Engineer: The surface to cover is one patch of a LysM peptidoglycan-binding domain-containing protein from Alphaproteobacteria, mostly strand edges with a few loops beside them. The binder is an antibody Fv.
Target: MSRVALDMISYSEGGDVALAGRAPGGGFVRIYIDNEAVDTRPVAEDGSWRSDLPEVDTGVYTLRVDKVDESGAVQSRVETPFKREAPEAIAGQPEEVRLVTVQPGNTLWAIARERYGAGVQYVQVYEANRDQIRDPDLIYPGQVFDLPE
Starting VH and VL: VH: DVQLQESGPSLVKPSQTLSLTCSVTGDSITSEGWSWIRKFPGNRLEYMGYVAAGVIRSYNPSLKSRISITRDTSKNQYYLDLNSVTTEDTATYYCANEDLDYWGQGTLVTVSA VL: DIVLTQSPATLSVTPGNSVSLSCRASQSVEMNLHWYQQKSHESPRLLIKYISIRVSGIPSRFSGSGSGTDFTLSINSVETEDFGMYFCQQDKSRPYTFGGGTKLEIK

Co-folded model of the target and the binder:
Amino acid sequence: MSRVALDMISYSEGGDVALAGRAPGGGFVRIYIDNEAVDTRPVAEDGSWRSDLPEVDTGVYTLRVDKVDESGAVQSRVETPFKREAPEAIAGQPEEVRLVTVQPGNTLWAIARERYGAGVQYVQVYEANRDQIRDPDLIYPGQVFDLPE
Amino acid sequence: DVQLQESGPSLVKPSQTLSLTCSVTGDSITSEGWSWIRKFPGNRLEYMGYVAAGVIRSYNPSLKSRISITRDTSKNQYYLDLNSVTTEDTATYYCANEDLDYWGQGTLVTVSA
Amino acid sequence: DIVLTQSPATLSVTPGNSVSLSCRASQSVEMNLHWYQQKSHESPRLLIKYISIRVSGIPSRFSGSGSGTDFTLSINSVETEDFGMYFCQQDKSRPYTFGGGTKLEIK
């Protein structure tokens, strides 16, 4: 893992949004909504990080996560469109969205093998992300893909 | 070099709204989230809530029906409104950044008839 | 709400001696435990973040340790400027909470 990854976005009743991901250990992640900073959290020794954003207004935003070192210098970043759902869509059941952030050297086959146990399942990832993937053999570090069930 | 300064009334009557301003210098208030904290007589600190990105507001549940935290990016200020105050709201009020490493000097607000 | 219980409430010490201040959480706060100092007529000052990371400019005689629910602030060779109130604070779970404080005073 050499690039910050956003792995999951979870929504709860009341508008809270939980974020989870991974990054190279040490330092912090800084979370932005529409280019305004909203949280800073440490990256654990195992590379995991979490952020809980309370009561985010409904809307469509750009979510950005910067991995920063202890001096505050940005080492990598990930951006993705982010939609906070209407109340009836999330009432009573938190929605989890599983994601993958493409790392240097990743292929759809390798991603599918890791997440589904079989590389042939790359077709599901390709089909779920057709708006970003023109050629299944050409994906780029920093792209964020939905991981369907 | 980030500095915060509270301003507002030092005396408020019961049942009225307590309104405070935090002026931020040395950085833009869009650079992070901003908090209000209060300290009661007897040294008990209470985190009141914060605002971030214009779209995130978090309030202590004990205050949720009475509190509002807002900001004005053109003035580089953010605000506390606490409705329906009682004498139990007498405290020193502090503004601070989200990480609670920059604090204002604090302002004592007394609620009495 | 996560309750942070600090003990002792008051700690009397002769300058030059070492002390330890305790903070106990009602449930795990993982690494999200921070320590503040507040002297008379001043605002709180962050000393230690995330259990053990000393903030820039804080003397090395201050150190933090612990995990989960039990945390300690240690002051080796207390100096006269160290007297005042000390608070722990958690930001693991909302609402964020502070401990009741320990007053460090001259013996």
What does the patch look like to the antibody?

Analyst: It is a mix of greasy and charged. VH covers target V38, P54 and D57, with E36 and D39 close by. VL covers target F28, R41 and P42. Residues are numbered sequentially along each chain, not by an antibody scheme. No assay stands behind any of this: the structures are computed, and every effect on binding is a model's prediction.

Engineer: Which direction does predicted affinity move with VH E32→H/A52→S/G54→K, one mutation in CDR-H1 and two in CDR-H2?

Analyst: Downward, plainly, so the starting design remains the incumbent. A52 rests against target V38, and S52 only grazes it. H32 and K54 make no more than glancing contact, as E32 and G54 did. VH Y50 gains a hydrogen bond to the backbone of V38 but leaves P54. Perhaps polar serine suits greasy V38 less well than alanine, though the three mutations can't be separated.

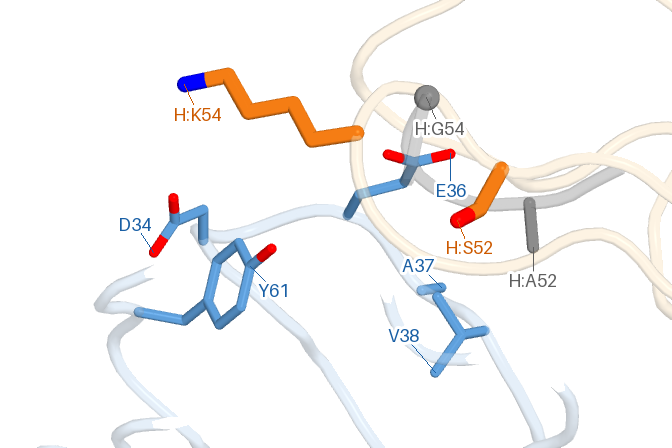
VH A52→S and G54→K, with the old side chains gray, the new ones orange and target residues including E36, V38 and Y61 blue. Only one of the repeated predictions is pictured each time, with dashes for its possible hydrogen bonds; a bond that most other predictions lack is treated as absent in the text.

Engineer: Rate VH W34→R with VL E30→D/D91→S: predicted to help, hurt, or neutral?

Analyst: Predicted to help, and all three carry forward in the new incumbent. The direct contacts don't explain why. VH 34 (CDR-H1) and VL 30 (CDR-L1) have no steady target contact before or after. VL 91, in CDR-L3, bonds to target R41 through its own backbone, so that bond survives the swap. Elsewhere, VL Y50 and VH E98 gain hydrogen bonds to the backbones of T40 and D39.

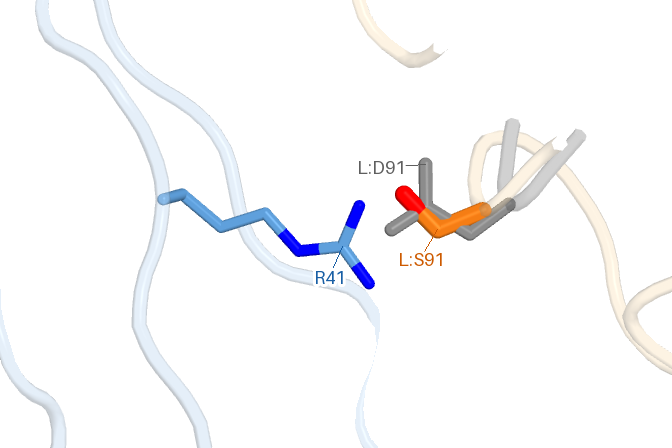
VL D91→S beside target R41.

Engineer: I need a binder at least as good as the incumbent. Is VH T30→Y/A52→M with VL Y96→D predicted to clear that bar?

Analyst: No, it falls far short, and the incumbent stays. T30 sits by target E36, A52 against V38, and VL Y96 hydrogen-bonds to R41. With the mutations, the model can't settle on how the antibody sits, so the new contacts can't be read. Two of the new side chains are much larger than the old, and crowding is one possible cause.

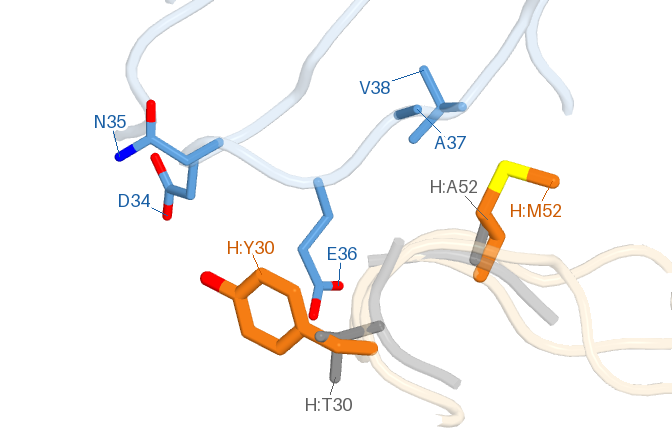
VH T30→Y and A52→M near target residues including E36 and V38.

Engineer: Up, down, or flat: how is VH D99→T with VL Y50→R predicted to affect binding?

Analyst: Down, by a wide margin; the incumbent holds. In CDR-L2, R50 still lies on target F28 and P42 and adds a salt bridge with E70, but Y50's hydrogen bond to the T40 backbone goes. In CDR-H3, T99 rests on T40, which D99 only grazed, while neighboring E98 loses its bond to the D39 backbone. The new salt bridge apparently doesn't repay what is lost.

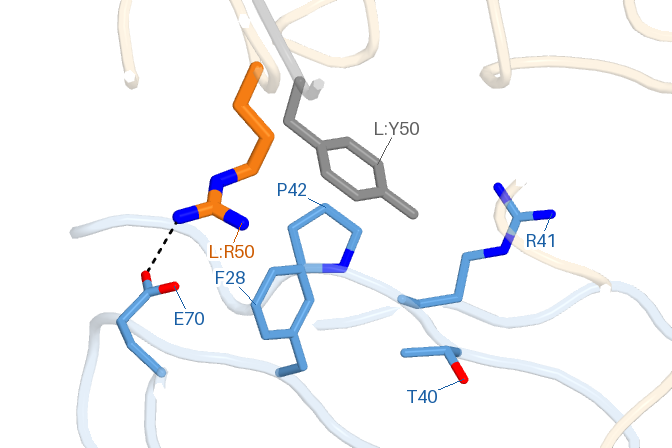
VL Y50→R among target residues including F28, P42 and E70.

Engineer: Is VL K92→L/Y96→L, both in CDR-L3, predicted to be an improvement on the incumbent?

Analyst: No, a step backward, so neither mutation is kept. Position 92 only skims target R41 either way. Y96 hydrogen-bonds to R41, while L96 has no steady contact. Leucine's side chain can't hydrogen-bond, which may be the main cost. New VH contacts with target A37, I33 and E36 don't make up for it.

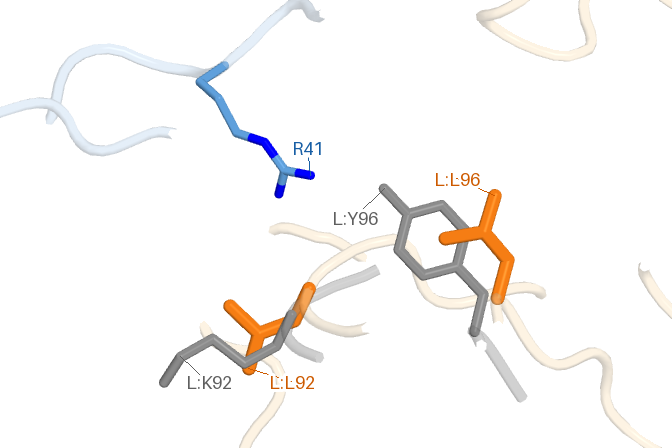
VL K92→L and Y96→L near target R41.

Engineer: Which direction does predicted affinity move with VH R57→S and VL K92→R?

Analyst: Nowhere; it stays about level, and the incumbent is unchanged. R57, in CDR-H2, forms a salt bridge with target D57, and S57 merely brushes E55. VL R92 grazes R41 and D52. Perhaps the R57 salt bridge is worth little here, or a new backbone bond from VH S31 to A37 offsets its loss.

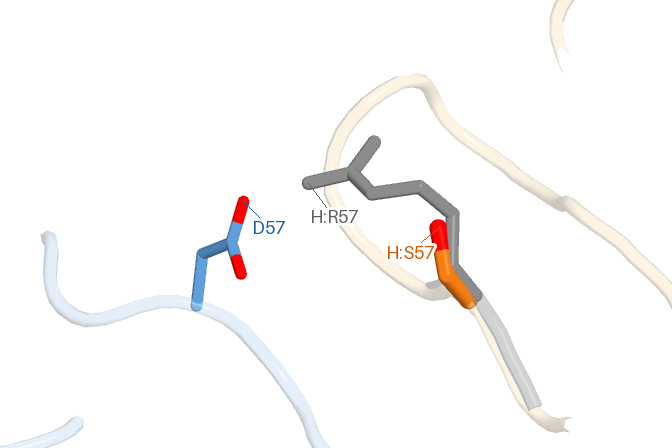
VH R57→S near target D57.

Engineer: Rate VL Y50→E/Y96→R: predicted to help, hurt, or neutral?

Analyst: Predicted to hurt, badly, and the incumbent stands. Y50 covers target F28 and P42 and bonds to the T40 backbone; Y96 bonds to R41. The model finds no reliable placement for the mutated antibody. R96 would bring positive charge towards positive R41, a plausible source of trouble, but the mutations came as a pair.

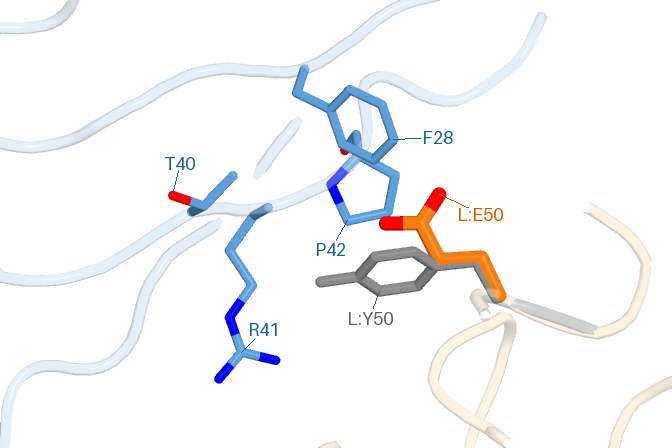
VL Y50→E, laid onto the earlier design's pose, near target residues including F28, T40 and P42.

Engineer: Does VH A53→W/I56→L, both in CDR-H2, clear the bar set by the incumbent, as predicted?

Analyst: No, it falls far short, and the incumbent remains. Yet W53 gains many contacts, touching target I33, D34, E36, V56 and Y61, where A53 had a backbone bond to E36. L56 keeps V38 and P54 but drops V56. Meanwhile VH V55 loses I33, Y61 and its backbone bond with D57. The bulky tryptophan may push its own loop out of place.

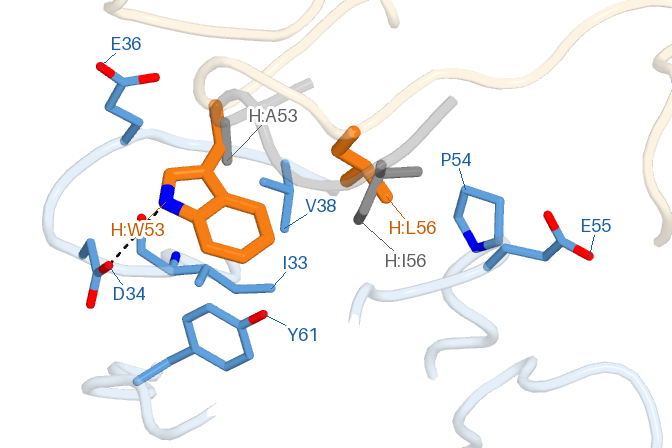
VH A53→W and I56→L among target residues including I33, E36, V38 and Y61.

Engineer: Up, down, or flat: what is predicted for VH G33→N/S58→P with VL Y50→E?

Analyst: Down, steeply, so nothing carries over. G33 (CDR-H1) grazes target A37, S58 (CDR-H2) touches P54, and VL Y50 covers F28 and P42. The modelled antibody again has no dependable position. Glutamate lacks tyrosine's aromatic ring, a likely poor trade beside F28, but the other two mutations could equally be at fault.

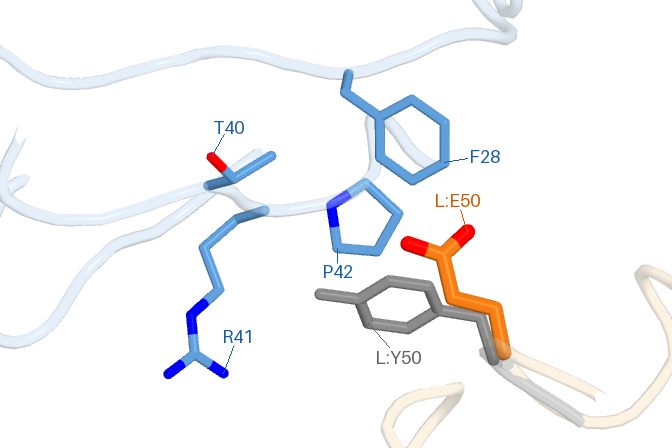
VL Y50→E, laid onto the earlier design's pose, near target residues including F28, R41 and P42.

Engineer: Is VH Y50→P/S58→N, again in CDR-H2, predicted to improve on the incumbent?

Analyst: No, a large step backward; the incumbent stays. Both original residues rest on target P54. After the swap the placement is too uncertain to read. Proline can't offer the broad aromatic surface that tyrosine does, which may matter, though N58 isn't excluded as a cause.

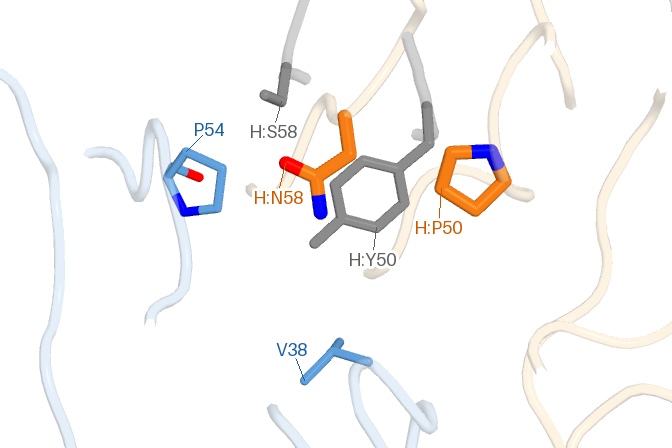
VH Y50→P and S58→N near target V38 and P54.

Engineer: Which direction does predicted affinity move with VH G54→A/S58→G/E98→D?

Analyst: Nowhere to speak of, and the incumbent keeps its place. A54 grazes target E36 and D57 as G54 did, and G58 only skims P54. In CDR-H3, E98 touches V38 and D39 and bonds to the D39 backbone, despite sharing D39's negative charge. D98 loses those contacts but keeps the like charge nearby. Contacts gained by V55 and I56 may balance the losses.

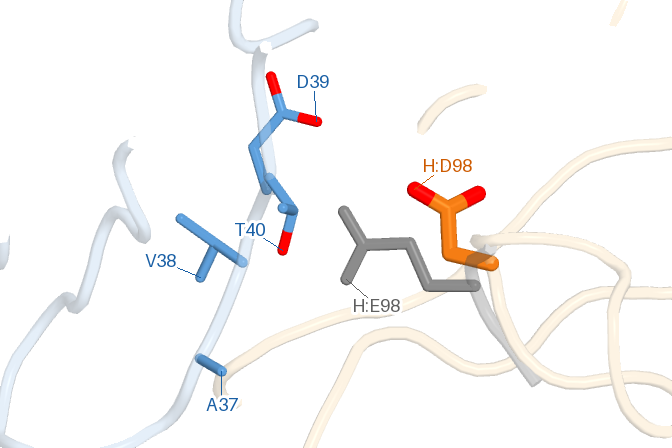
VH E98→D near target residues including V38 and D39.

Engineer: Rate VH I29→V/E98→M: predicted to help, hurt, or neutral?

Analyst: Predicted to help, plainly. Both mutations carry forward into the new incumbent. M98 lies against target A37, V38 and D39. It gives up E98's bond to the D39 backbone, but also removes a negative charge beside negative D39, a likely gain that E98→D couldn't offer. V29, in CDR-H1, just grazes E36, and its share of the credit is unknown.

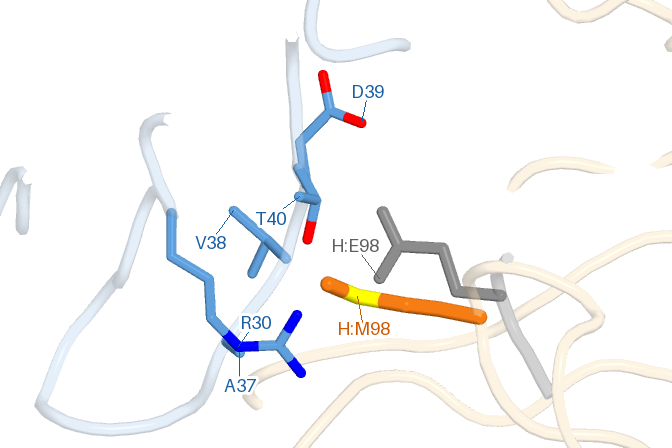
VH E98→M among target residues including A37, V38 and D39.

Engineer: Does VH I56→L/S58→M/D99→E clear the new incumbent's bar, as predicted?

Analyst: No, it falls short, and the incumbent stays. L56 keeps target V38 and gains L53 but leaves P54 and V56. M58 stays on P54. D99 has a salt bridge with R30 and a hydrogen bond to T40; E99 keeps only the latter, while also touching T40. Glutamate has the same charge but is longer, so it may fit less well opposite R30.

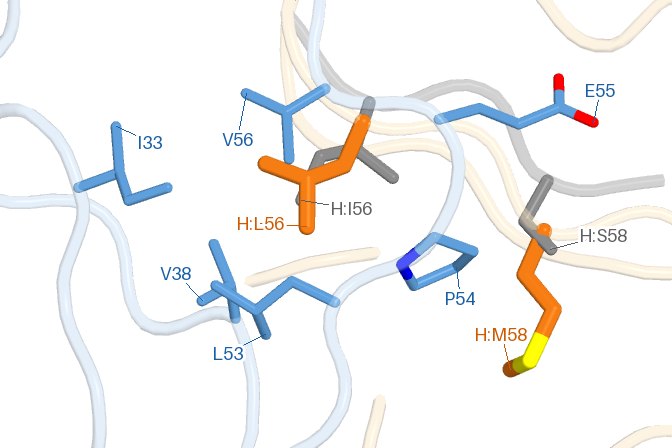
VH I56→L and S58→M among target residues including V38, L53 and P54.

Engineer: Up, down, or flat: what is predicted for VH V29→I/Y50→N with VL Y50→L?

Analyst: Down, clearly, so the incumbent is untouched. I29 grazes target E36 just as V29 did. VH Y50 bonds to the V38 backbone and rests on P54; N50 does neither. VL L50 still covers F28 and P42, but its side chain has no polar group to bond to the T40 backbone. Losing both tyrosines' contacts probably costs more than a new bond from VL R94 to the D52 backbone returns.

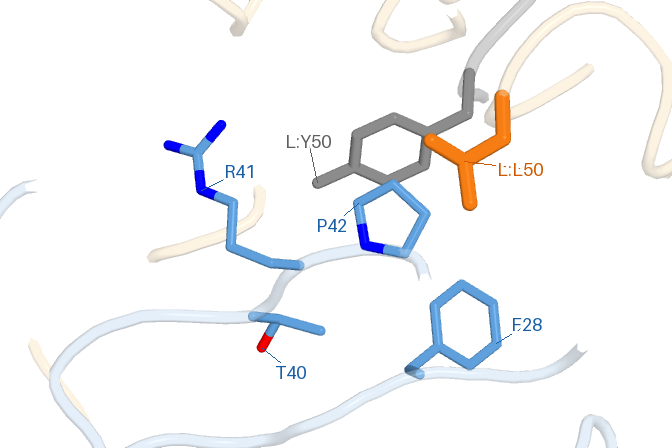
VL Y50→L near target residues including F28, T40 and P42.

Engineer: Is VH T30→V/S58→N with VL Y96→P predicted to be an improvement on the incumbent?

Analyst: No, a step backward, and the incumbent is retained. V30 grazes target E36 as T30 did, and N58 stays on P54. P96 has no steady contact, whereas Y96 bonds to R41. Proline's side chain can't supply that bond, a probable part of the loss. VH Y50 also leaves P54, and VL Y50 drops its T40 bond.

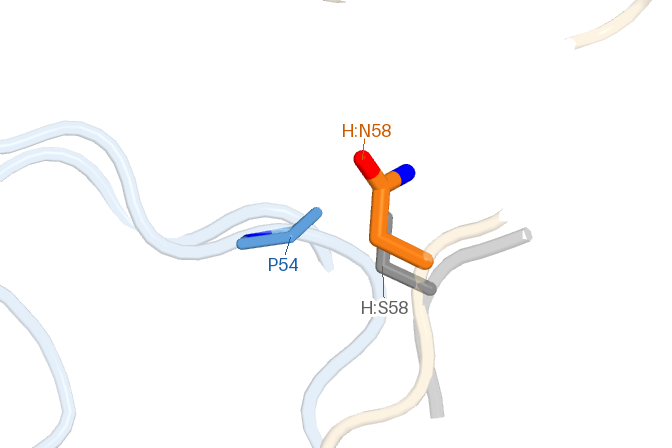
VH S58→N near target P54.

Engineer: So which candidate finishes best?

Analyst: The one that introduced VH I29→V/E98→M, on top of VH W34→R and VL E30→D/D91→S. It is predicted to be far better than the start, with a confidently modelled interface.
Final VH and VL: VH: DVQLQESGPSLVKPSQTLSLTCSVTGDSVTSEGRSWIRKFPGNRLEYMGYVAAGVIRSYNPSLKSRISITRDTSKNQYYLDLNSVTTEDTATYYCANMDLDYWGQGTLVTVSA VL: DIVLTQSPATLSVTPGNSVSLSCRASQSVDMNLHWYQQKSHESPRLLIKYISIRVSGIPSRFSGSGSGTDFTLSINSVETEDFGMYFCQQSKSRPYTFGGGTKLEIK

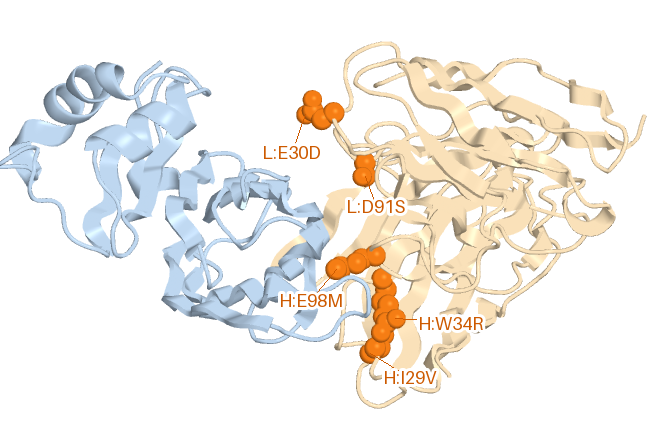
The whole final complex, target pale blue and binder pale orange, with the side chains that differ from the start as orange spheres.

Engineer: What does this target want from a binder?

Analyst: The predictions favor tyrosine at three positions. VL Y50 covers target F28 and P42 and bonds to the T40 backbone; arginine, glutamate and leucine all came with losses. VL Y96 bonds to R41; aspartate, leucine, arginine and proline all fared worse. VH Y50 serves V38 and P54; proline and asparagine did not replace it. Each of these swaps had companions, so the pattern is suggestive, not proven.

In CDR-H2, they favor small residues at VH 52 and 53, and isoleucine at 56, against V38, P54 and V56. VH R57 and S58 look more forgiving, since R57→S and S58→G each sat in a candidate that held level. In CDR-H3, an uncharged, greasy side chain at 98 suits A37 and V38 beside negative D39, and aspartate at 99 suits R30 and T40.

What to avoid, on the same evidence: negative charge facing D39, extra positive charge near R41, and bulk forced into CDR-H2. Counting contacts is also a poor guide, as A53→W shows: it gained many and was still predicted to bind far worse.